# Reading a minibinder's interface with chorismate pyruvate-lyase

The starting design is a 65-residue minibinder that lays two helices against chorismate pyruvate-lyase from *Elstera cyanobacteriorum*.

Target sequence: MPWSLSLPSDASPLTVRWLTATGALTAHLETLGRVRLQVLRETLGPAAPDETAGPAAAAPGRYFIREVLMAIDGTPAVAARSLVPDGDGGPWAAVKTLRTTPLAKILYTPETTRTPFAFAALEATMALRGVTRPFIDGEHALLARRSVFTRAGVPILVSEAFLPGFWAIAA

Starting binder: MKLTRKQSDKLLQEIFMAKLKIEDVFEELMEENEDTEDLEELLEEIDDQMQEMSKMVYKLEDKDQ

In silico complex, binder last:
């Protein structure tokens, strides 16, 4: 399923609740257990083709790309990928120094606006699917969401994939 | 030498799972002690080294497989 403003019509109430939850995802995850965040990669590069098309898309260009894993009680639960415009300074400069601090700590301020969530069932060609590789075995249906956050006219793309371990815990 | 995607994924998974366990131990130690500055510095160094290990695994991966 490509990126779309709608979840599948057969999405469970649990799926709808989590994929549409607003506010800091890490705070929601902490209701389930102890959350740990680990940085998987930080690179400079272009947005992937799927990230420049559909709802809540990034513009073509070069980005600081940050990929993280969030685990709940030692179980990998959410893989995330963010695209921050490449450059020194600006309203998102703190992203480059976050280390293990959740991106959500700097997203939800009065100066920041957010697009509606777009949703996907991740396909092999989607960039966020690649972030999940070490944490899944074989072909899993992976539901994901993304949104564009804007501060002082500067957009960042944030996308999050809900891993099988998340669903096992949340059920 | 190059690693397959499966070999690379397995190593990355083990590195990340080990980081989680190390952080749990450090949290316990920091709760038991009032002066945690040396522990925080040691954990930071460990995180840096394990991030370097992950970078090396990505470099060894055969990206065409």
């Amino acid at each position: 399923m490509p990126w779309s403003l709608s979840l599948p019509s057969d999405a469970s109430p649990l799926t709808v609740r989590w994929l549409t939850a607003t506010g800091a995802l890490t705070a929601h995850l902490e209701t389930l257990g102890r959350v740990r965040l680990q940085v998987l990669r930080e690179t400079l590069g272009p947005a992937a083709p799927d990230e420049t098309a559909g709802p809540a898309a990034a513009a073509p260009g070069r980005y600081f790309i940050r990929e993280v894993l969030m685990a709940i009680d030692g179980t990998p639960a959410v893989a995330a990928r963010s695209l921050v415009p490449d450059g020194d300074g600006g309203p998102w400069a703190a992203v480059k120094t976050l280390r293990t601090t959740p991106l959500a700590k700097i997203l939800y301020t009065p100066e920041t606006t957010r697009t509606p969530f777009a949703f996907a069932a991740l396909e092999a060609t989607m960039a966020l699917r690649g972030v999940t590789r070490p944490f899944i075995d074989g072909e899993h249906a992976l539901l994901a969401r993304r949104s564009v956050f804007t501060r002082a006219g500067v957009p960042i793309l944030v996308s999050e994939a809900f891993l099988p371990g998340f669903w096992a815990i949340a059920a | 030498m190059k690693l397959t995607r499966k070999q690379s994924d397995k190593l990355l998974q083990e590195i990340f799972m080990a980081k989680l366990k190390i952080e749990d131990v450090f949290e316990e130690l920091m709760e038991e002690n009032e002066d945690t500055e040396d522990l925080e510095e040691l954990l930071e160094e460990i995180d840096d080294q394990m991030q370097e290990m992950s970078k090396m695994v990505y470099k060894l991966e055969d990206k065409d497989q």

On the binder's first helix, Leu12, Phe16, Met17 and Leu20 cover a largely nonpolar target patch that includes Leu40, Ala71, Pro76, Pro134 and Phe135. Acidic binder residues pair with target Arg34, Arg36, Arg99 and Arg133. Every structure and outcome here comes from computation, with nothing measured.

Each round applies swaps to the incumbent, the best design so far, and is judged against it.

## Round 1

Would a variant with Leu20Met, Glu23Val, Glu27Gln and Glu44Pro lose grip on the target?

Yes, its predicted grip loosens, and the incumbent stays. No reliable bound arrangement emerges. The swaps remove acids that paired with target Arg34 and Arg36 and put proline in the second helix, and either change could be responsible.

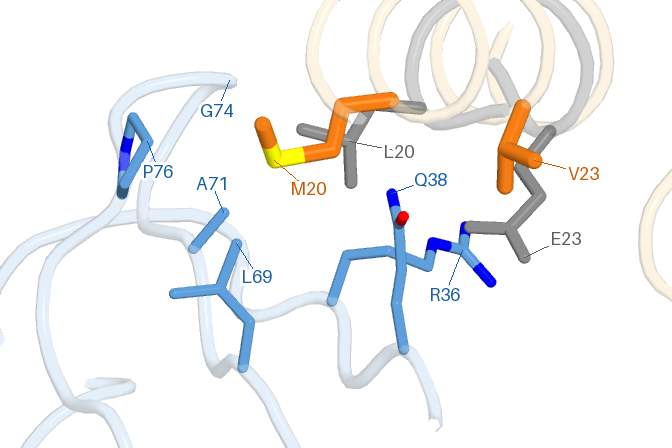
Leu20Met and Glu23Val near target Arg36, Gln38 and Ala71, with old side chains gray, new ones orange and target residues blue. In every panel, a dashed line is a polar contact in that particular model; the discussion ignores those that don't recur across predictions.

## Round 2

How does Ser54Asn affect affinity?

Predicted affinity rises sharply, and this variant becomes the incumbent. Ser54, on the second helix, had no consistent partner, whereas asparagine hydrogen-bonds to the backbone of target Leu40. The longer amide probably reaches a strand that serine cannot. Binder Phe16 also trades target Leu40 for Leu69 and Ala71.

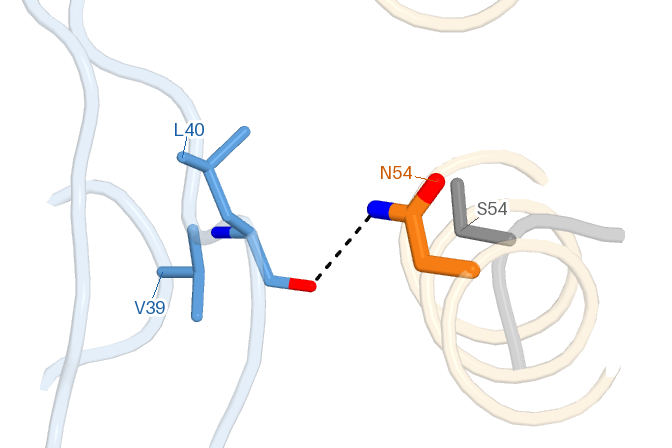
Ser54Asn beside target Val39 and Leu40.

## Round 3

Is Gln13Tyr likely to improve, impair or maintain binding?

It likely impairs binding severely and is dropped. Glutamine only grazed target Pro134 and Phe135. Tyrosine packs against both, but the binder shifts: its Arg5 and Asp9 stop packing on target Arg133, and its Leu12 leaves Pro134. In this setting, the ring seems to cost more than it adds.

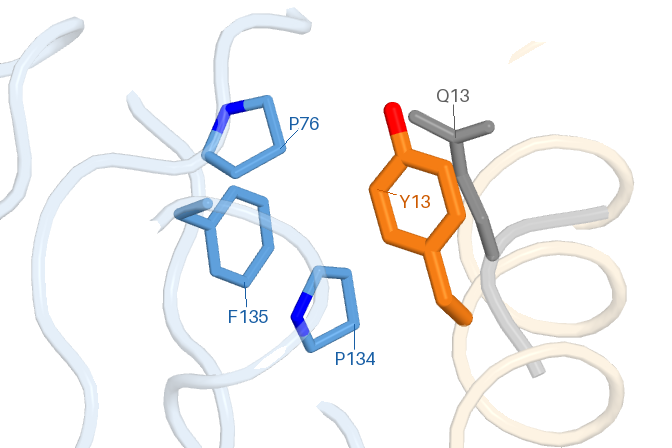
Gln13Tyr beside target Pro76, Pro134 and Phe135.

## Round 4

Would Leu20Phe, Gln51Lys, Asn54Ser and Tyr58Phe together cost the binder grip?

Yes, the modelled grip loosens, so none is kept. The binder docks differently, with position 20 leaving target Arg36, Ala71 and Gly74 for Pro102 and Lys105. Giving up the Asn54 hydrogen bond plausibly contributes, though the other swaps may matter too.

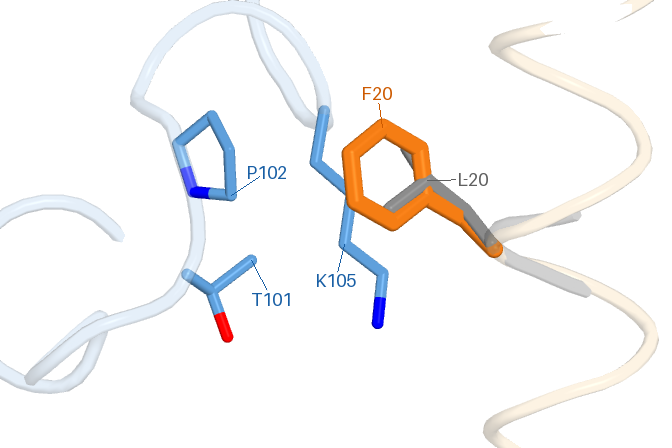
Leu20Phe near target Thr101, Pro102 and Lys105, with the old binder superimposed on the new pose.

## Round 5

What do Phe16Asn, Glu23Met, Tyr58Ala and Glu61Tyr do to affinity?

Computed affinity falls steeply, and the set is discarded. The model cannot place this binder with confidence. Likely costs include a polar residue facing the nonpolar patch, no ring against target Arg41, and one less acid for target Arg133.

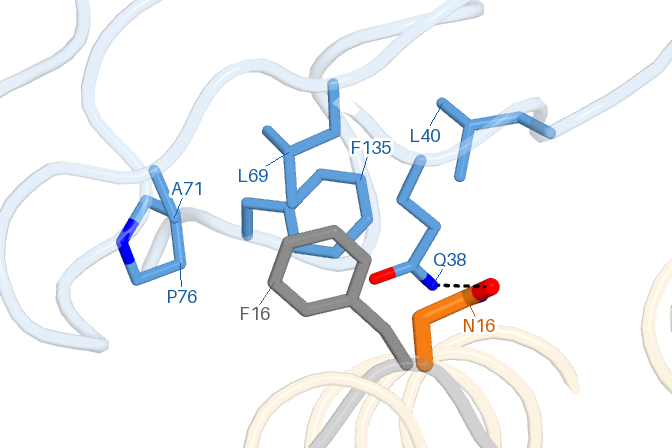
Phe16Asn near target Gln38, Leu69, Ala71 and Phe135.

## Round 6

Should Glu23Phe, Gln51Glu, Tyr58Phe and Glu61Gln improve, impair or maintain binding?

They likely impair it greatly, leaving the incumbent in place. Again the docking is uncertain, so there are no new contacts to read. As in round 5, the acids beside target Arg36 and Arg133 are gone, which suggests that charge pairing matters.

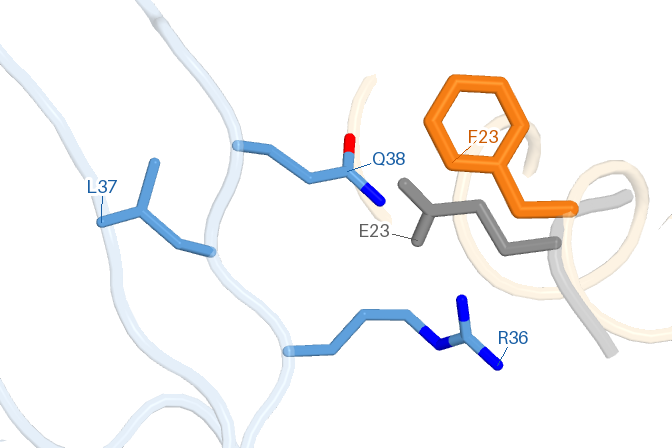
Glu23Phe near target Arg36, Leu37 and Gln38.

## Round 7

If Gln13Tyr, Lys19Ala, Glu23Asp and Lys55Glu were combined, would the binder lose grip?

No, its predicted grip tightens, and all four carry forward. Lys55 only brushed target Glu42, while Glu55 forms a salt bridge with target Arg41. Asp23 hydrogen-bonds to target Gln38 instead of resting on Arg36, and Ala19 preserves lysine's contact with Gln38. Removing two lysines may suit this arginine-rich surface.

Tyr13 packs on target Pro134 and Phe135 without the shift of round 3, so its effect apparently depends on the accompanying swaps.

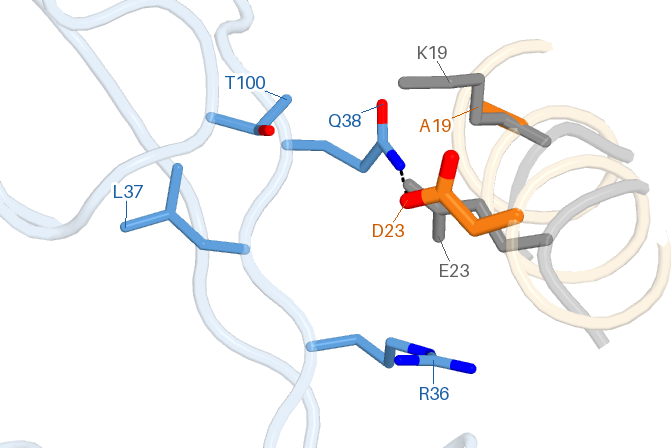
Glu23Asp and Lys19Ala near target Arg36, Gln38 and Thr100.

## Round 8

How does affinity respond to Leu12Ala, Asp24Glu and Glu27Pro?

Predicted affinity drops sharply, and the incumbent holds. Positions 24 and 27 both lose their salt bridges to target Arg34 and Arg36, perhaps because proline both removes a charge and distorts the first helix. Ala12 still touches target Pro134, though with a smaller side chain.

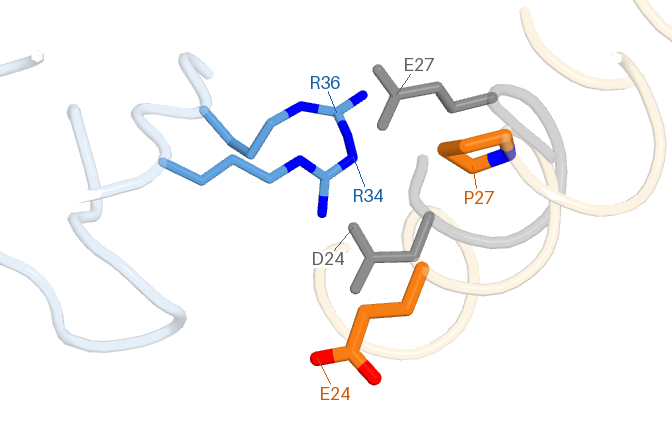
Glu27Pro and Asp24Glu beside target Arg34 and Arg36.

## Round 9

Are Glu27Asp, Leu42Met and Gln51Glu likely to help binding, harm it or leave it alone?

They likely harm it and are set aside. Asp27 keeps both salt bridges, and binder position 42 remains off the interface. Glu51 still packs on target Val39 but brings a negative charge close to target Glu42, making repulsion a reasonable suspect.

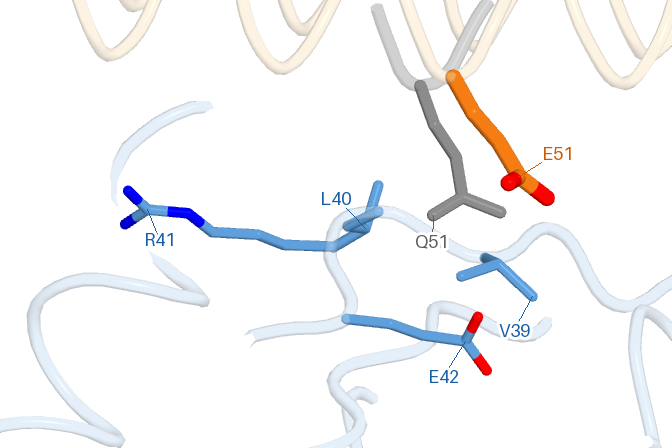
Gln51Glu near target Val39, Arg41 and Glu42.

## Round 10

Would the Phe16Val variant lose grip?

No, its modelled grip stays about the same, and the incumbent keeps Phe16. Valine retains target Gln38 and Phe135 but no longer reaches Leu69, Ala71 or Pro76. New contacts may compensate: binder Leu20 meets target Gln38, and binder Asn54 bonds to the target Val39 backbone.

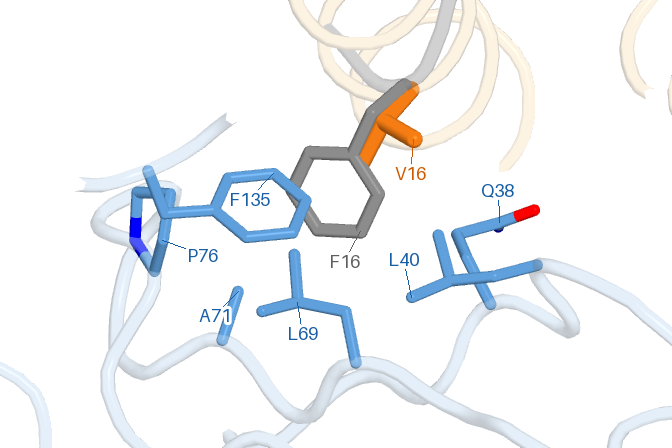
Phe16Val near target Gln38, Leu69, Ala71, Pro76 and Phe135.

## Round 11

What effect do Asp9Ile, Glu44Tyr and Tyr58Phe have on affinity?

Computed affinity decreases greatly, so the swaps are dropped. All three positions keep their packing partners, but Ile9 cannot form aspartate's salt bridge with target Arg133, and binder Glu55 loses its bridge to target Arg41. New hydrogen bonds along the second helix apparently cannot make up for this.

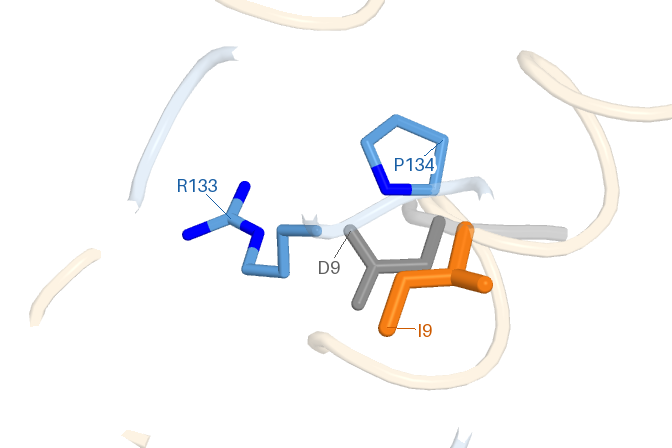
Asp9Ile beside target Arg133 and Pro134.

## Round 12

Would Leu12Met, Glu27Ile and Glu44Lys improve, impair or maintain binding?

They likely impair it heavily, and none survives. Met12 keeps the contact with target Pro134. Ile27 rests on target Arg36 but forfeits the bridges to it and Arg34, while Lys44 loses glutamate's hold on target Arg99. Both lost acids faced arginines, which probably explains much of the decline.

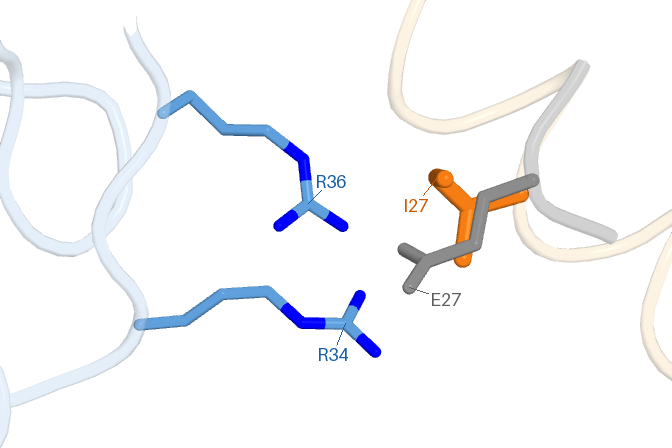
Glu27Ile beside target Arg34 and Arg36.

## Round 13

Would Asn54Asp loosen the binder's grip?

Yes, the predicted grip weakens, and asparagine stays. Aspartate loses the hydrogen bond to the target Leu40 backbone and scarcely contacts that residue. It is similar in size but lacks the amide NH₂, so this position probably needs a hydrogen-bond donor with enough reach.

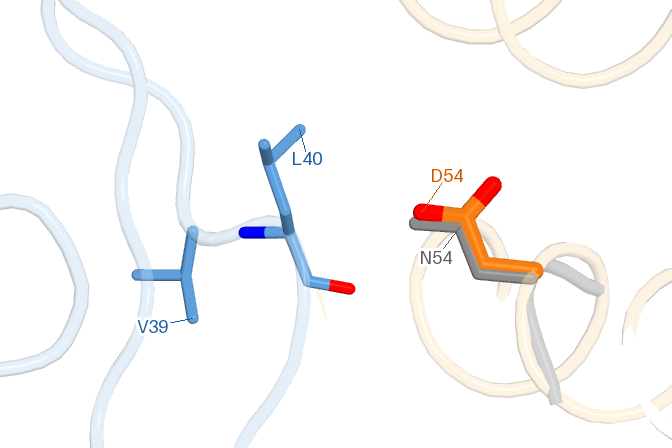
Asn54Asp beside target Val39 and Leu40.

## Round 14

How do Asp9Asn, Tyr58Leu and Glu61Leu change affinity?

Predicted affinity falls a long way, and the incumbent remains. Leu58 still packs on target Arg41. Asn9 and Leu61 both touch target Arg133, but the two salt bridges to it disappear, suggesting that contact cannot substitute for charge there.

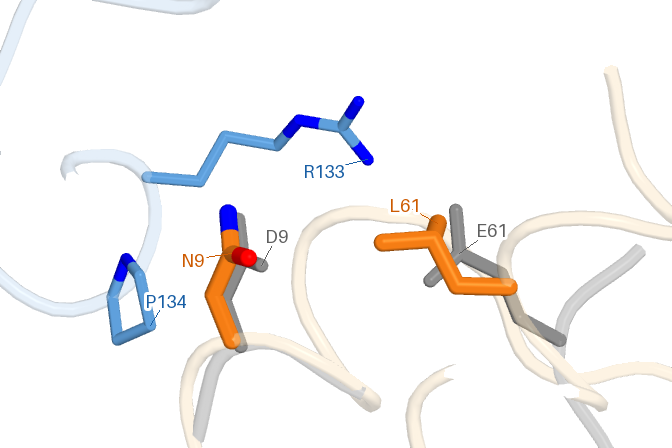
Asp9Asn and Glu61Leu near target Arg133 and Pro134.

## Round 15

Are Phe16Val, Asp47Asn and Met50Thr likely to improve, impair or maintain binding?

They likely improve it and give a new incumbent. Asp47 hardly engaged the target, whereas Asn47 hydrogen-bonds to target Gln38 and packs on Thr100. Thr50 just reaches Gln38, which methionine did not. Val16 again covers less than phenylalanine, and binder Asn54 bonds to the backbone of target Val39 instead of Leu40. Since Phe16Val alone made little difference, the gain probably involves the other swaps or the combination.

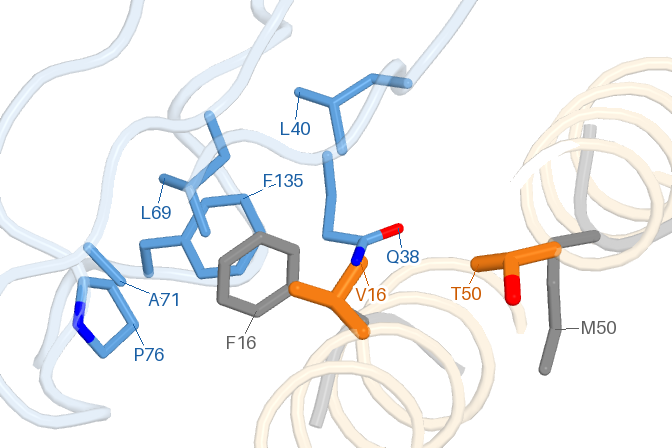
Phe16Val and Met50Thr near target Gln38, Leu40 and Phe135.

## Round 16

Would the Gln51Asn variant lose grip?

Yes, its modelled grip loosens, so glutamine is retained. Both residues pack on target Val39, but only glutamine hydrogen-bonds to target Glu42, presumably thanks to its extra carbon. Binder Asn47 also loses its bond to target Gln38, and new contacts from binder Asn54 and Glu55 do not appear to compensate.

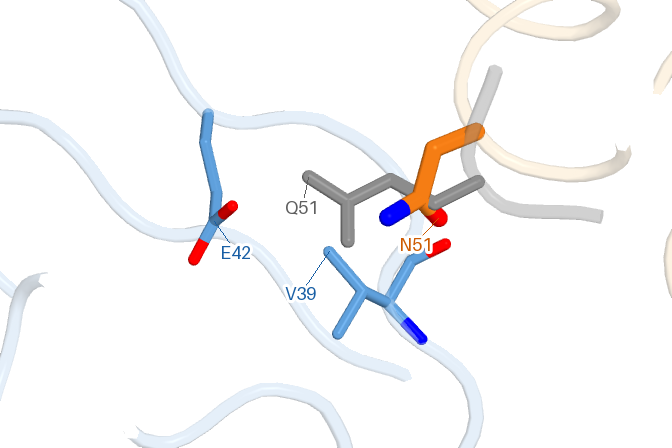
Gln51Asn beside target Val39 and Glu42.

## The resulting design

The best design overall comes from round 15. It carries Gln13Tyr, Phe16Val, Lys19Ala, Glu23Asp, Asp47Asn, Met50Thr, Ser54Asn and Lys55Glu, and is predicted to bind far better than the start, with a confidently modelled interface.

Final binder: MKLTRKQSDKLLYEIVMAALKIDDVFEELMEENEDTEDLEELLEEINDQTQEMNEMVYKLEDKDQ

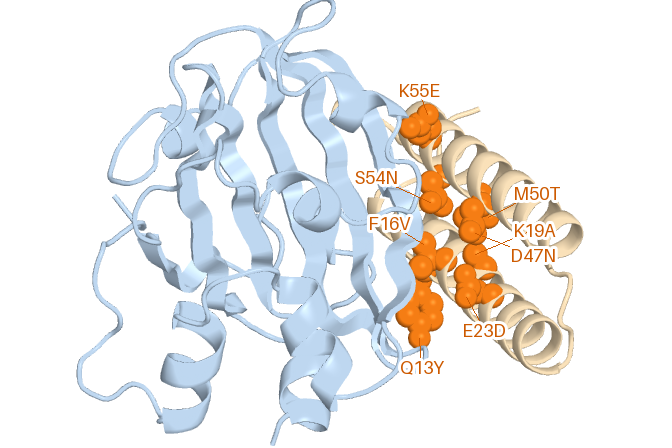
The final complex, with the target pale blue, the binder pale orange and side chains that differ from the start as orange spheres.

## What this target wants

The predictions favor acids facing the target's arginines: binder positions 9 and 61 for Arg133, 23, 24 and 27 for Arg34 and Arg36, and 44 and 48 for Arg99. This evidence comes from grouped swaps, so each acid's share is uncertain.

Between these charges, they favor nonpolar packing from binder positions 12, 16, 17 and 20, with valine serving as well as phenylalanine at 16. Tyr13 can cover target Pro134 and Phe135, though it fares badly when introduced alone.

On the second helix, they favor neutral amides of the right length. Binder Asn54, bonded to the target backbone, and Gln51, reaching target Glu42, have the clearest support. Binder Asn47 engages target Gln38, while Glu55 and Tyr58 lie against target Arg41.

The predictions argue against prolines within the helices, acids at binder positions 51 or 54, and trading salt bridges for packing alone.